# Fitting a helix to a MerR family regulator

A patch of greasy side chains ringed by arginines poses an awkward chemical problem. A binder must cover the nonpolar surface, approach the charges, and compensate any backbone groups that it cuts off from water. Such a site, formed by helices and adjoining loops, was the subject here, on a MerR family DNA-binding transcriptional regulator from Comamonadaceae. Every structure and every effect on binding described below was inferred by computation, and none was observed in an experiment.

Target sequence: MRISELARRADVTVHALRHYERLGLLLPARNAAGYRDYPESMRREVVFIAMARRIGFSLPAIAELLPAYRAGRLSITRMTDALEERTAALDQEIARLQALRAQVIEHADWLRAQRPQRAAMPSKKAKQAPWPGAKEKRR

Starting minibinder, 64 residues: NPDEIVAALAYFLALVLLNQARNADGDDGERGVRRVFRELKRFYRRRGLAPALRAIEAFERAEQ

Structure prediction before any mutation:
């Protein structure tokens, strides 16, 4: 089949298929006329890549699994290990986002304390402590 | 979208398990394919994961 038909059957863009080819994940043959030809087995490989990408596997991780998938030798143990690695990566991302959220909260609170004290203040003055001149160490 | 991720997981597991089952010879391969669909549908049905169950059912129809 042609690349546009493969894209349609696998529910991916032609751009994605070209990208997979550039990475060496797809190696289409050429027909007698010299055009790229995509066998039906390659549709299943494209769907494998696309579904693994949706789950959040990196393209290098997919490239590592793909030869075993093609050979029908992608074992349950290997697949379980890959999913456990994906889980560990998700745990790291959750921790990173939680740390980011805490930093955003802290910066918002600091900025709120810098507001002008004109309209919300009683007749008695209130002021924020002077900026100390020391700089916060970056991460 | 969580529903799309759960459906992708179902599809991904089905692709891998069916690829492995199809490499078995003769009647064992056919039984292996039927078992994979039965077990996946049982798994997702018990957990109420309707998007995954629909993905498995659509996959099964496409493979017939």
């Amino acid at each position: 089949m042609r690349i546009s038909e493969l894209a349609r059957r696998a529910d991916v863009t032609v751009h994605a298929l070209r990208h997979y080819e550039r990475l060496g994940l797809l190696l289409p043959a050429r027909n007698a006329a010299g055009y790229r030809d995509y066998p039906e087995s390659m549709r299943r490989e494209v769907v494998f890549i696309a579904m693994a990408r949706r789950i959040g596997f990196s393209l290098p991780a997919i490239a590592e699994l793909l030869p075993a998938y093609r050979a029908g030798r992608l074992s349950i143990t290997r697949m379980t290990d890959a999913l456990e690695e994906r889980t560990a990566a998700l745990d790291q991302e959750i921790a990173r986002l939680q740390a980011l959220r805490a930093q955003v909260i802290e910066h918002a609170d600091w900025l709120r304390a810098q507001r002008p004290q004109r309209a919300a203040m009683p007749s008695k003055k209130a002021k924020q402590a002077p900026w100390p001149g020391a700089k916060e160490k970056r991460r | 979208n969580p529903d799309e991720i759960v459906a992708a997981l179902a599809y991904f597991l089905a692709l891998v398990l069916l690829n492995q089952a199809r490499n078995a010879d003769g009647d064992d391969g056919e039984r292996g394919v039927r078992r994979v669909f039965r077990e996946l549908k049982r798994f997702y049905r018990r957990r109420g994961l309707a998007p995954a169950l629909r993905a498995i059912e659509a996959f099964e129809r496409a493979e017939q």

The binder made nearly all its contacts through its first helix. Its Phe12 lay among the target's Phe48, Met51, Ala52, Ile55 and Phe57, while its Asn19 and Asn23 hydrogen-bonded to the backbone of target Gly72. From the third helix, Glu63 formed a salt bridge with target Arg44. Each design was built on, and compared with, the current lead, initially this starting sequence.

## The middle of the first helix

L15M+V16A+L17M was expected to be a weaker binder than the start. Met15 kept leucine's contacts and added the target's Tyr69, but Ala16 no longer reached target Phe48, and Met17 let go of target Ile76. Thinner nonpolar coverage may have outweighed the gain.

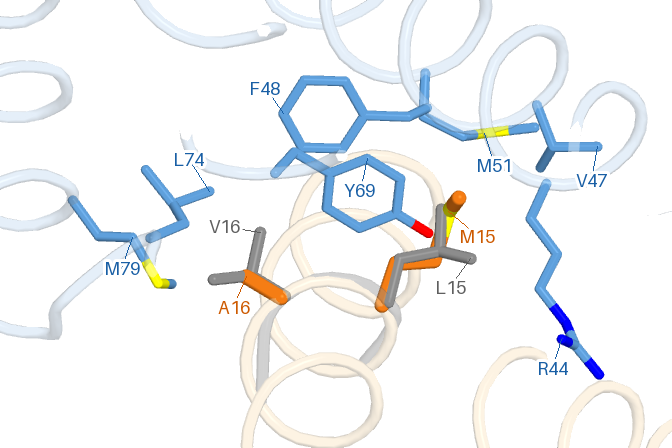
L15M and V16A near target Phe48, Tyr69, Leu74 and Met79, with old side chains in gray, new ones in orange and target residues in blue. The close-ups each come from a single predicted structure, whose polar contacts are dashed; the text follows the consensus of the predictions, so the two can differ.

Y11W+L15E+Q20A was predicted to leave the stability of the complex about unchanged. Trp11 spread from the target's Met51 onto Val47 and Phe48, the surface that binder Leu15 had covered. Glu15 instead formed a salt bridge with target Arg44 and a hydrogen bond to Tyr69, while Ala20 rested on target Ile76. Some packing elsewhere was lost, so gains and losses may have cancelled. The start remained the lead.

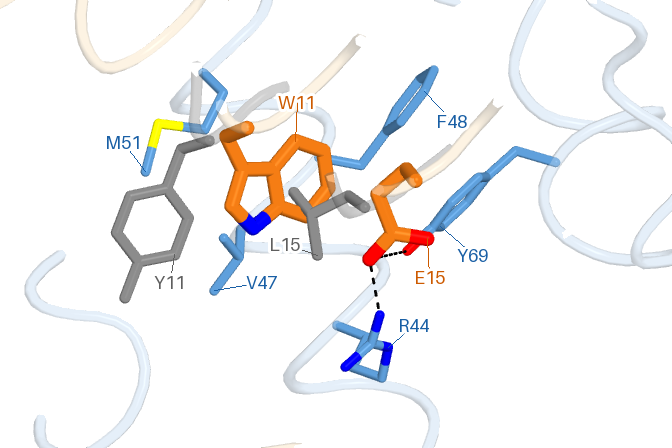
L15E and Y11W beside target Arg44, Val47, Phe48, Met51 and Tyr69.

## Around the nonpolar pocket

A8K+L9I+L17I was computed to be highly unfavorable, and no reliable binding arrangement emerged. The original Ala8, Leu9 and Leu17 had touched the target's Arg54, Ile55 and Ile76, respectively. Lysine might have been repelled by that arginine, and isoleucine suits a helix less well than leucine, but neither idea could be checked against a structure.

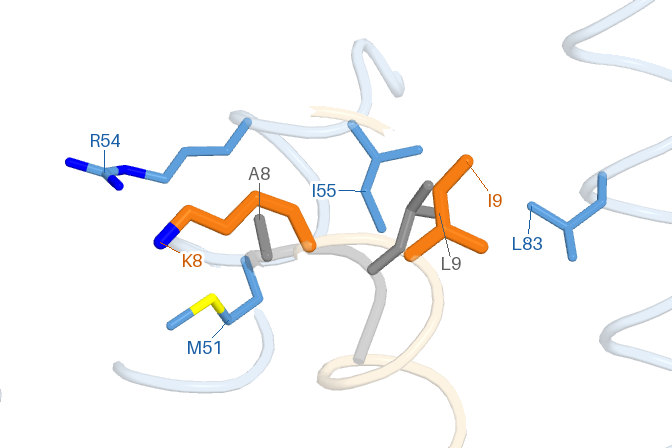
A8K and L9I with target Met51, Arg54, Ile55 and Leu83.

F12Y+L17W+Q20F was predicted to destabilize the complex greatly, again leaving its geometry uncertain. Tyrosine added a hydroxyl to a ring that had occupied a nonpolar pocket, and the other changes placed bulky rings where the binder had approached target Ile76. Either an unsatisfied polar group or crowding could have been responsible.

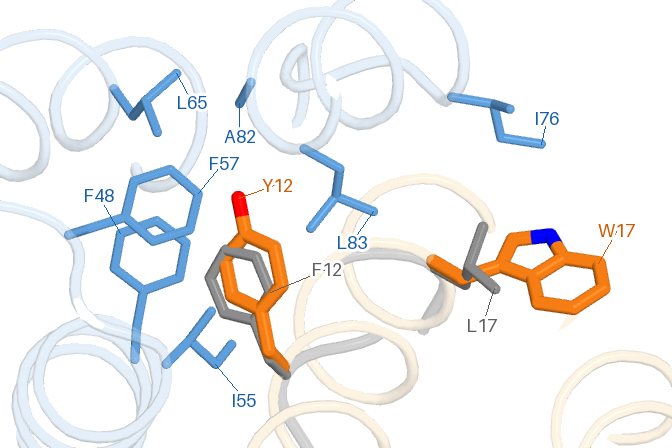
F12Y and L17W with target Phe48, Ile55, Phe57, Ile76 and Leu83.

A8G+F12R+N23D gave a design expected to bind far more weakly, with no dependable placement on the target. Arginine brought a charge to the pocket position, where burial would probably be costly. Glycine also tends to loosen a helix, and aspartate lacks the side-chain donor that Asn23 could offer the backbone of target Gly72.

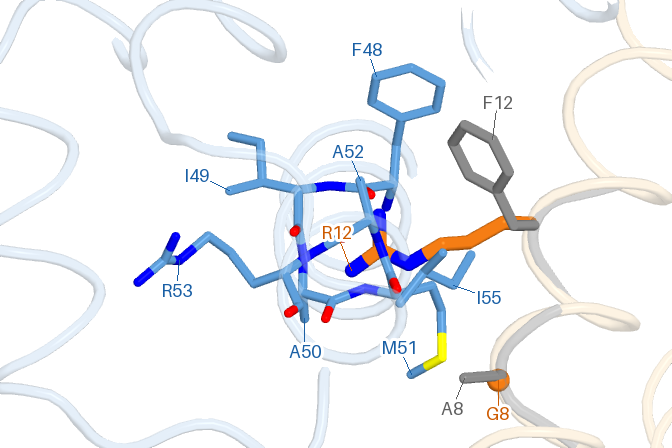
F12R and A8G, laid onto the earlier design's pose, near target Phe48, Met51, Ala52 and Ile55.

For A8G+F12E+L17N, the computed effect was also very unfavorable, and the model settled on no convincing pose. Polar groups replaced both the pocket ring and the leucine facing target Ile76. Neither sign of charge had fared well at binder position 12, although both designs also carried Gly8.

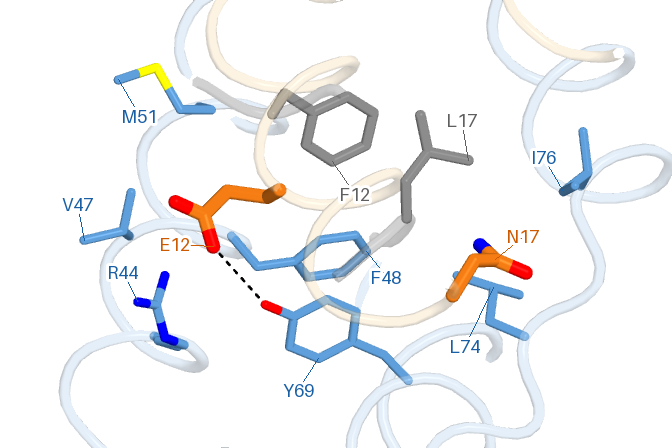
F12E and L17N with target Val47, Phe48, Met51, Leu74 and Ile76.

E4R+F12W+N19Q was predicted to stabilize the complex and became the current lead. Trp12 retained phenylalanine's contacts and extended to the target's Leu65, Met79 and Leu83, suggesting that the pocket had room for a larger aromatic ring. Gln19 moved its hydrogen bond from the backbone of target Gly72 to that of Tyr69. Arg4, like the glutamate before it, made no persistent contact in this model. Fuller pocket packing was the likeliest explanation, though the changes were not separated.

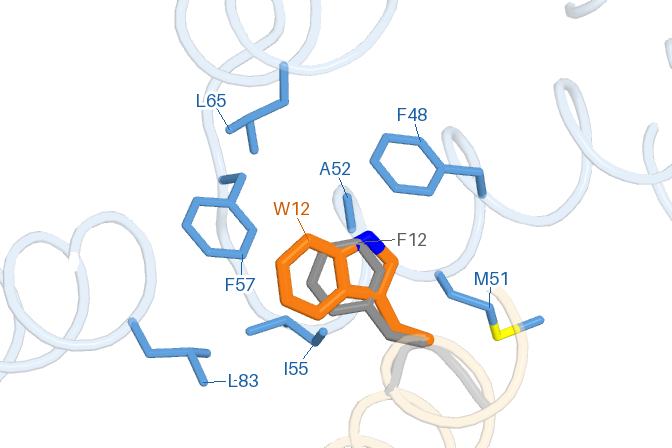
F12W among target Phe48, Met51, Ala52, Ile55, Phe57, Leu65 and Leu83.

## The flanks of the pocket

A8L+Y11Q+N23Q was expected to be a much weaker binder than the new lead. Despite its size, Leu8 kept only the target's Arg54 and lost Met51, while Gln11 gave up the tyrosine's contact with target Val47. Gln23 settled against target Gly72, but binder Trp12 lost Leu83 and binder Leu17 lost Ile76. A bulkier residue at position 8 may have shifted the whole helix.

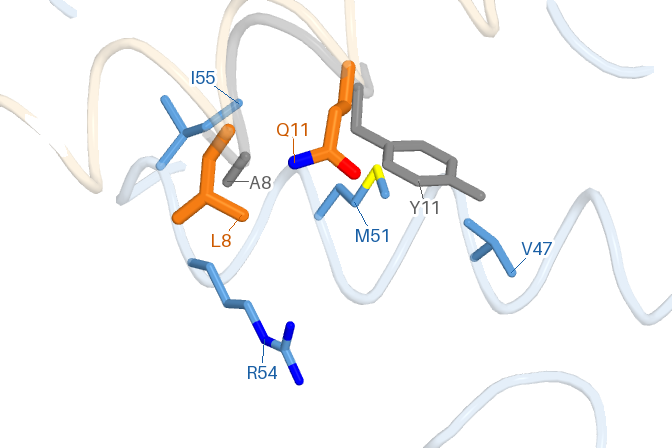
A8L and Y11Q facing target Val47, Met51, Arg54 and Ile55.

A8T+V16A+Q20M was computed to be unfavorable. Thr8 added the target's Ile55, but Ala16 withdrew from target Phe48, Tyr69 and Leu74, keeping only Met79. Met20 lay against target Leu74 and Ser75 without glutamine's hydrogen bond to the Leu74 backbone. Binder Gln19 shifted over to bond with that loop, evidently without rescuing the design.

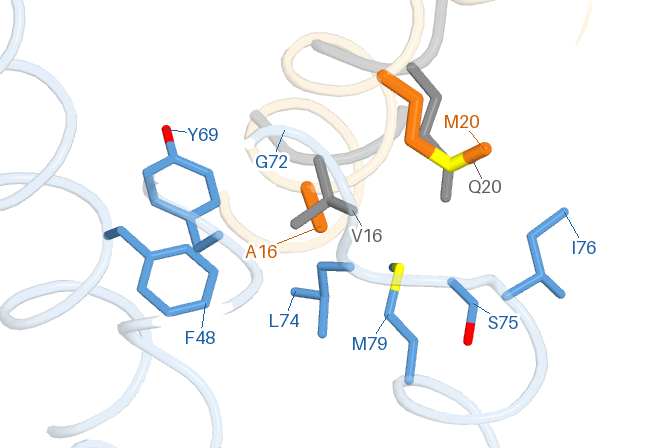
V16A and Q20M near target Phe48, Tyr69, Leu74, Ser75 and Met79.

V16A+N23V+A62L was predicted to make the complex more stable, and it took over as the current lead. Ala16 again kept only the target's Met79. Val23 rested on target Gly72, which asparagine had merely grazed, and Leu62 made no lasting contact. Binder Gln19 now bonded to the backbone of target Arg70, and binder Arg22 lay against Arg44. Since V16A had also appeared in two less favorable designs, its effect seemed to depend on its companions, perhaps through a closer fit at the loop.

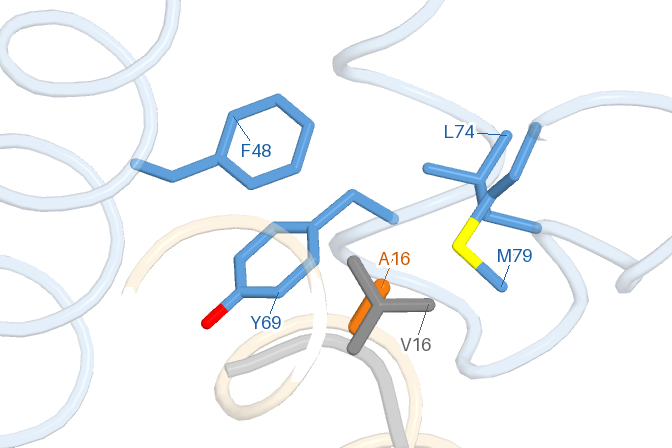
V16A with target Phe48, Tyr69, Leu74 and Met79.

## Tyr69 and the neighboring loop

R4M+Q19F+R22G was predicted to destabilize the complex severely. Phe19 covered the target's Tyr69, Arg70 and Gly72 but could not replace glutamine's hydrogen bond, and binder Gln20 lost its bond to target Leu74 too. Arg4 and Arg22 had lain against target Arg54 and Arg44; Met4 scarcely reached its partner, and Gly22 had none. Any relief of charge repulsion apparently fell short of the cost in hydrogen bonds, packing or helix stability.

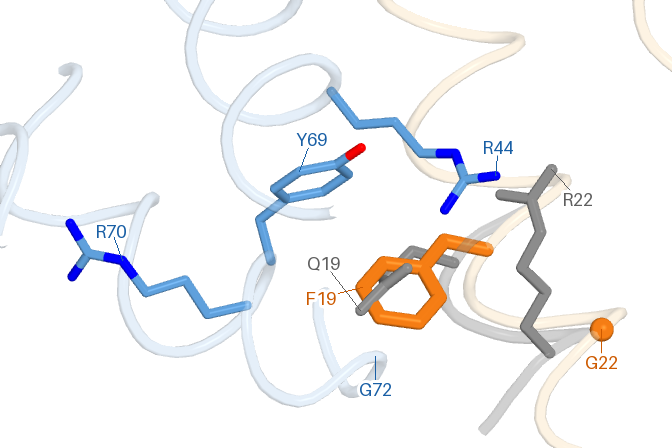
Q19F and R22G near target Arg44, Tyr69, Arg70 and Gly72.

R4E+W12F+Q19S yielded an expected weaker binder. Phe12 fell short of the target's Leu83, consistent with the larger ring filling the pocket better. Glu4 formed no salt bridge with target Arg54, despite the complementary charge. Ser19 bonded to the backbone of target Tyr69 in place of Arg70, and binder Gln20 again lost its bond to Leu74.

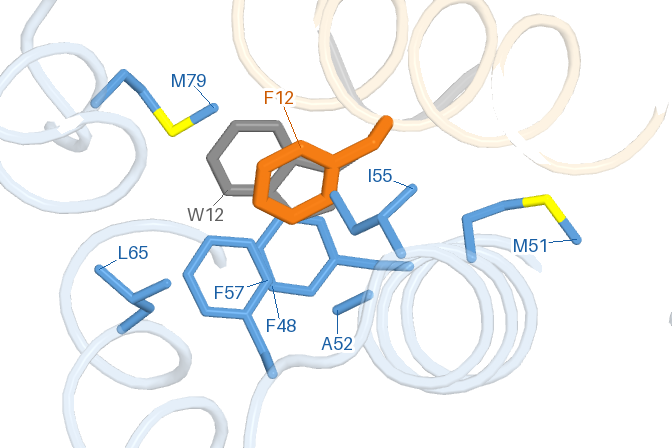
W12F among target Phe48, Met51, Ala52, Ile55, Phe57, Leu65 and Met79.

The computed effect of L15D+Q19N+Q20V was strongly unfavorable. Asp15 hydrogen-bonded to the target's Tyr69 but abandoned leucine's packing against Arg44, Val47 and Phe48. Asn19 found the Tyr69 backbone, whereas Val20 had no side-chain donor for target Leu74. Unlike the earlier design with Glu15, this one had no Trp11 to cover the vacated surface, which might have mattered.

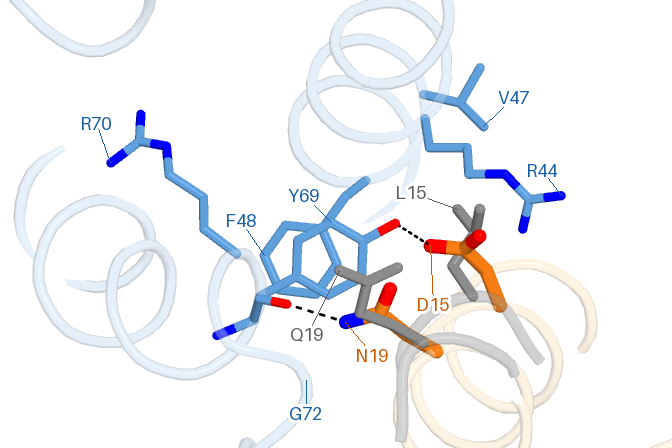
L15D and Q19N beside target Arg44, Val47, Phe48, Tyr69 and Arg70.

A16M+Q19D+Q20N was expected to bind much more weakly. Met16 reached the target's Leu74 and Ile76 as well as Met79, and Asn20 kept the bond to the Leu74 backbone. Asp19 exchanged the backbone bond to target Arg70 for a salt bridge with Arg44 and a hydrogen bond to Tyr69. These respectable contacts did not explain the outcome, though stripping water from aspartate can be expensive.

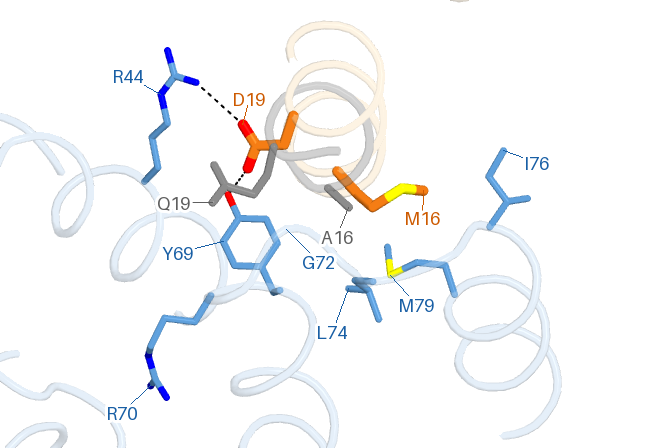
A16M and Q19D with target Arg44, Tyr69, Arg70, Leu74, Ile76 and Met79.

## Pocket and loop together

W12H+Q20N+V23I was predicted to destabilize the complex. His12 hydrogen-bonded to the backbone of target Phe48 and touched Met51, but lost tryptophan's reach to Phe57, Met79 and Leu83. Asn20 preserved glutamine's contacts, and Ile23 added target Ala71. With the loop still engaged, the smaller, more polar ring in the pocket was the likeliest liability.

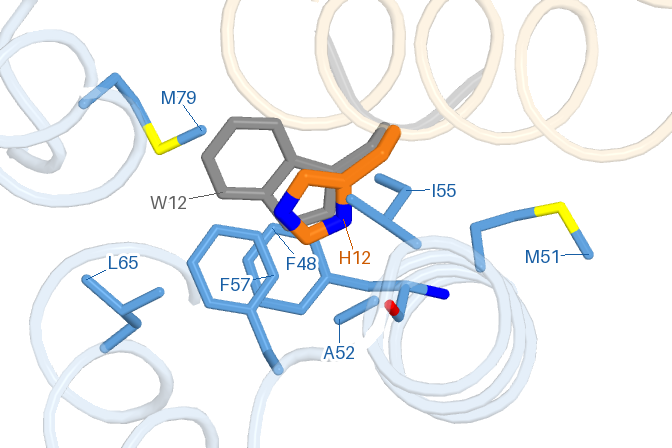
W12H among target Phe48, Met51, Ala52, Ile55, Phe57 and Met79.

L13I+Q19R+A21V was expected to be a stronger binder and became the current lead. Arg19, long and rich in hydrogen-bond donors, did what glutamine had done, lying on the target's Tyr69 and bonding to the Arg70 backbone. Ile13 only brushed target Met79, and Val21 had no regular partner. Elsewhere, binder Ala16 gained target Leu74 and binder Leu17 regained Ile76. The changed residues' own contacts offered little explanation, so a subtle reseating of the helix may have contributed.

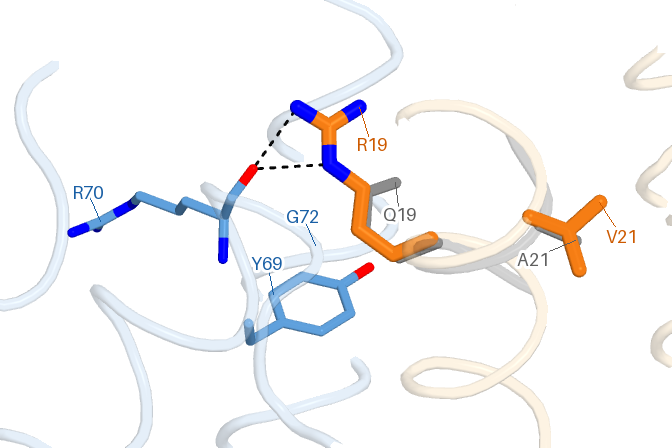
Q19R and A21V with target Tyr69, Arg70 and Gly72.

## The nonpolar face and its arginine border

Y11Q+W12H+L15F was computed to be very unfavorable, with no trustworthy bound structure. It altered Tyr11, Trp12 and Leu15 at once, the binder residues that had covered the target's Val47, Phe48, Met51 and the pocket. Two large rings gave way to smaller polar groups, and phenylalanine presumably could not compensate.

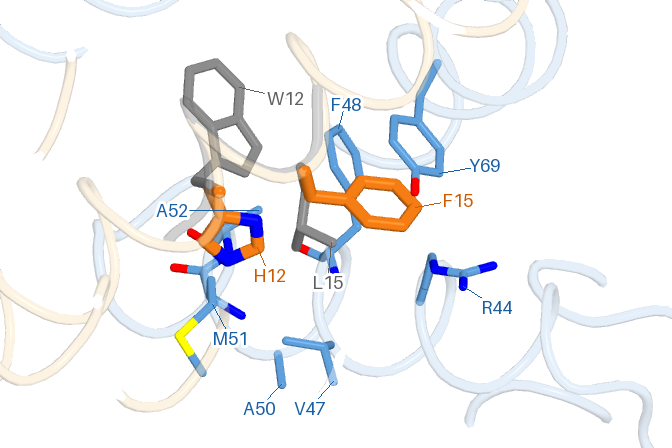
W12H and L15F, laid onto the earlier design's pose, near target Arg44, Val47, Phe48, Met51 and Tyr69.

With R4E+L15D+L62A, the complex was predicted to be far less stable. Asp15 formed a salt bridge with the target's Arg44 and a hydrogen bond to Tyr69, yet again left Val47 and Phe48. Glu4 lost the contact with target Arg54, Ala62 lost a glancing one with Arg43, and binder Gln20 lost its bond to Leu74. The new ion pair seemed a poor exchange for so much.

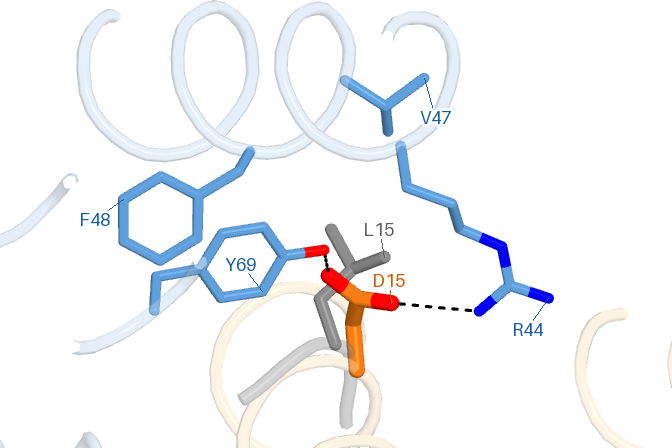
L15D beside target Arg44, Val47, Phe48 and Tyr69.

Q20M+R22G+V23A was computed to be unfavorable. Met20 hardly met the loop and lacked the bond to the target's Leu74 backbone, while Ala23 no longer reached target Ala71 or Gly72. Gly22 removed a like charge near target Arg44, but binder Glu63 lost its salt bridge with Arg43. The hold on the loop appeared to have loosened.

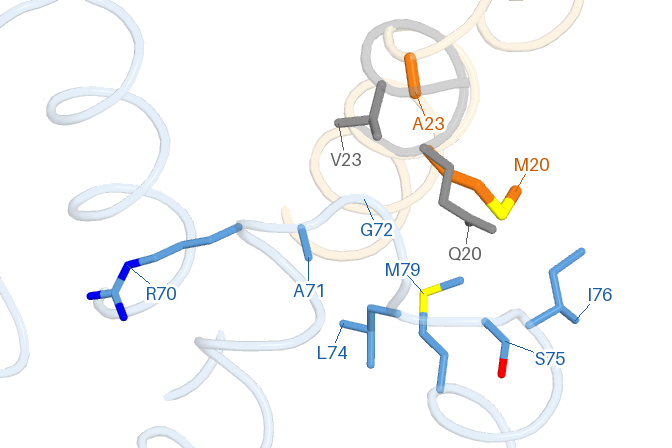
Q20M and V23A near target Ala71, Gly72, Leu74 and Ser75.

## What the site wanted

The best design overall was the lead established by L13I+Q19R+A21V. Relative to the start it carried E4R+F12W+L13I+V16A+N19R+A21V+N23V+A62L, and it was expected to be a far stronger binder, with a confidently modelled interface.

Final sequence: NPDRIVAALAYWIALALLRQVRVADGDDGERGVRRVFRELKRFYRRRGLAPALRAIEAFERLEQ

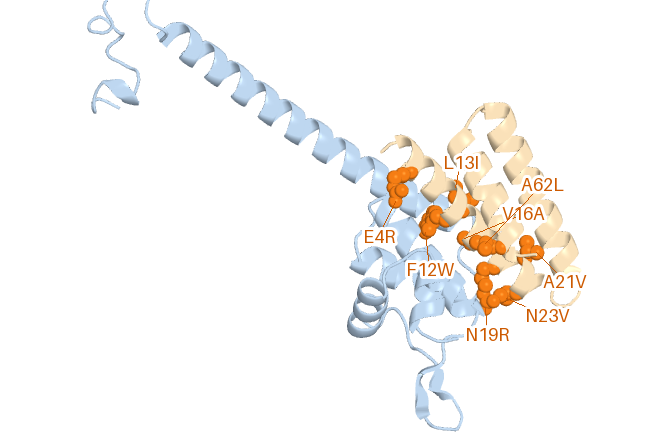
The whole final complex, with the target in pale blue, the binder in pale orange and side chains that differ from the start as orange spheres.

Because changes always came in groups, the preferences of single positions remained inferences. The predictions favored a large aromatic at binder position 12, ideally tryptophan, reaching from the target's Phe48 to Met79 and Leu83. Around it they favored a small Ala8, with Leu9, Tyr11, Leu15 and Leu17 covering the target's nonpolar surface. Alanine sufficed at position 16 in the right company.

At the loop, the predictions favored a long hydrogen-bond donor at binder position 19, arginine or glutamine, over target Tyr69. They also favored Gln20 bonded to the target's Leu74 backbone and a nonpolar Val23 against Ala71 and Gly72. Binder Glu63 paired with target Arg43 and Arg44 at the rim.

The predictions went against designs with charged or smaller polar residues at position 12, glycine in the first helix, larger residues at position 8, or aspartate at positions 15 and 19. Binder Arg4 and Arg22 were tolerated beside target arginines, and designs that replaced them fared worse. Overall, the models favored filling the pocket and satisfying the loop backbone over trading those contacts for complementary charge.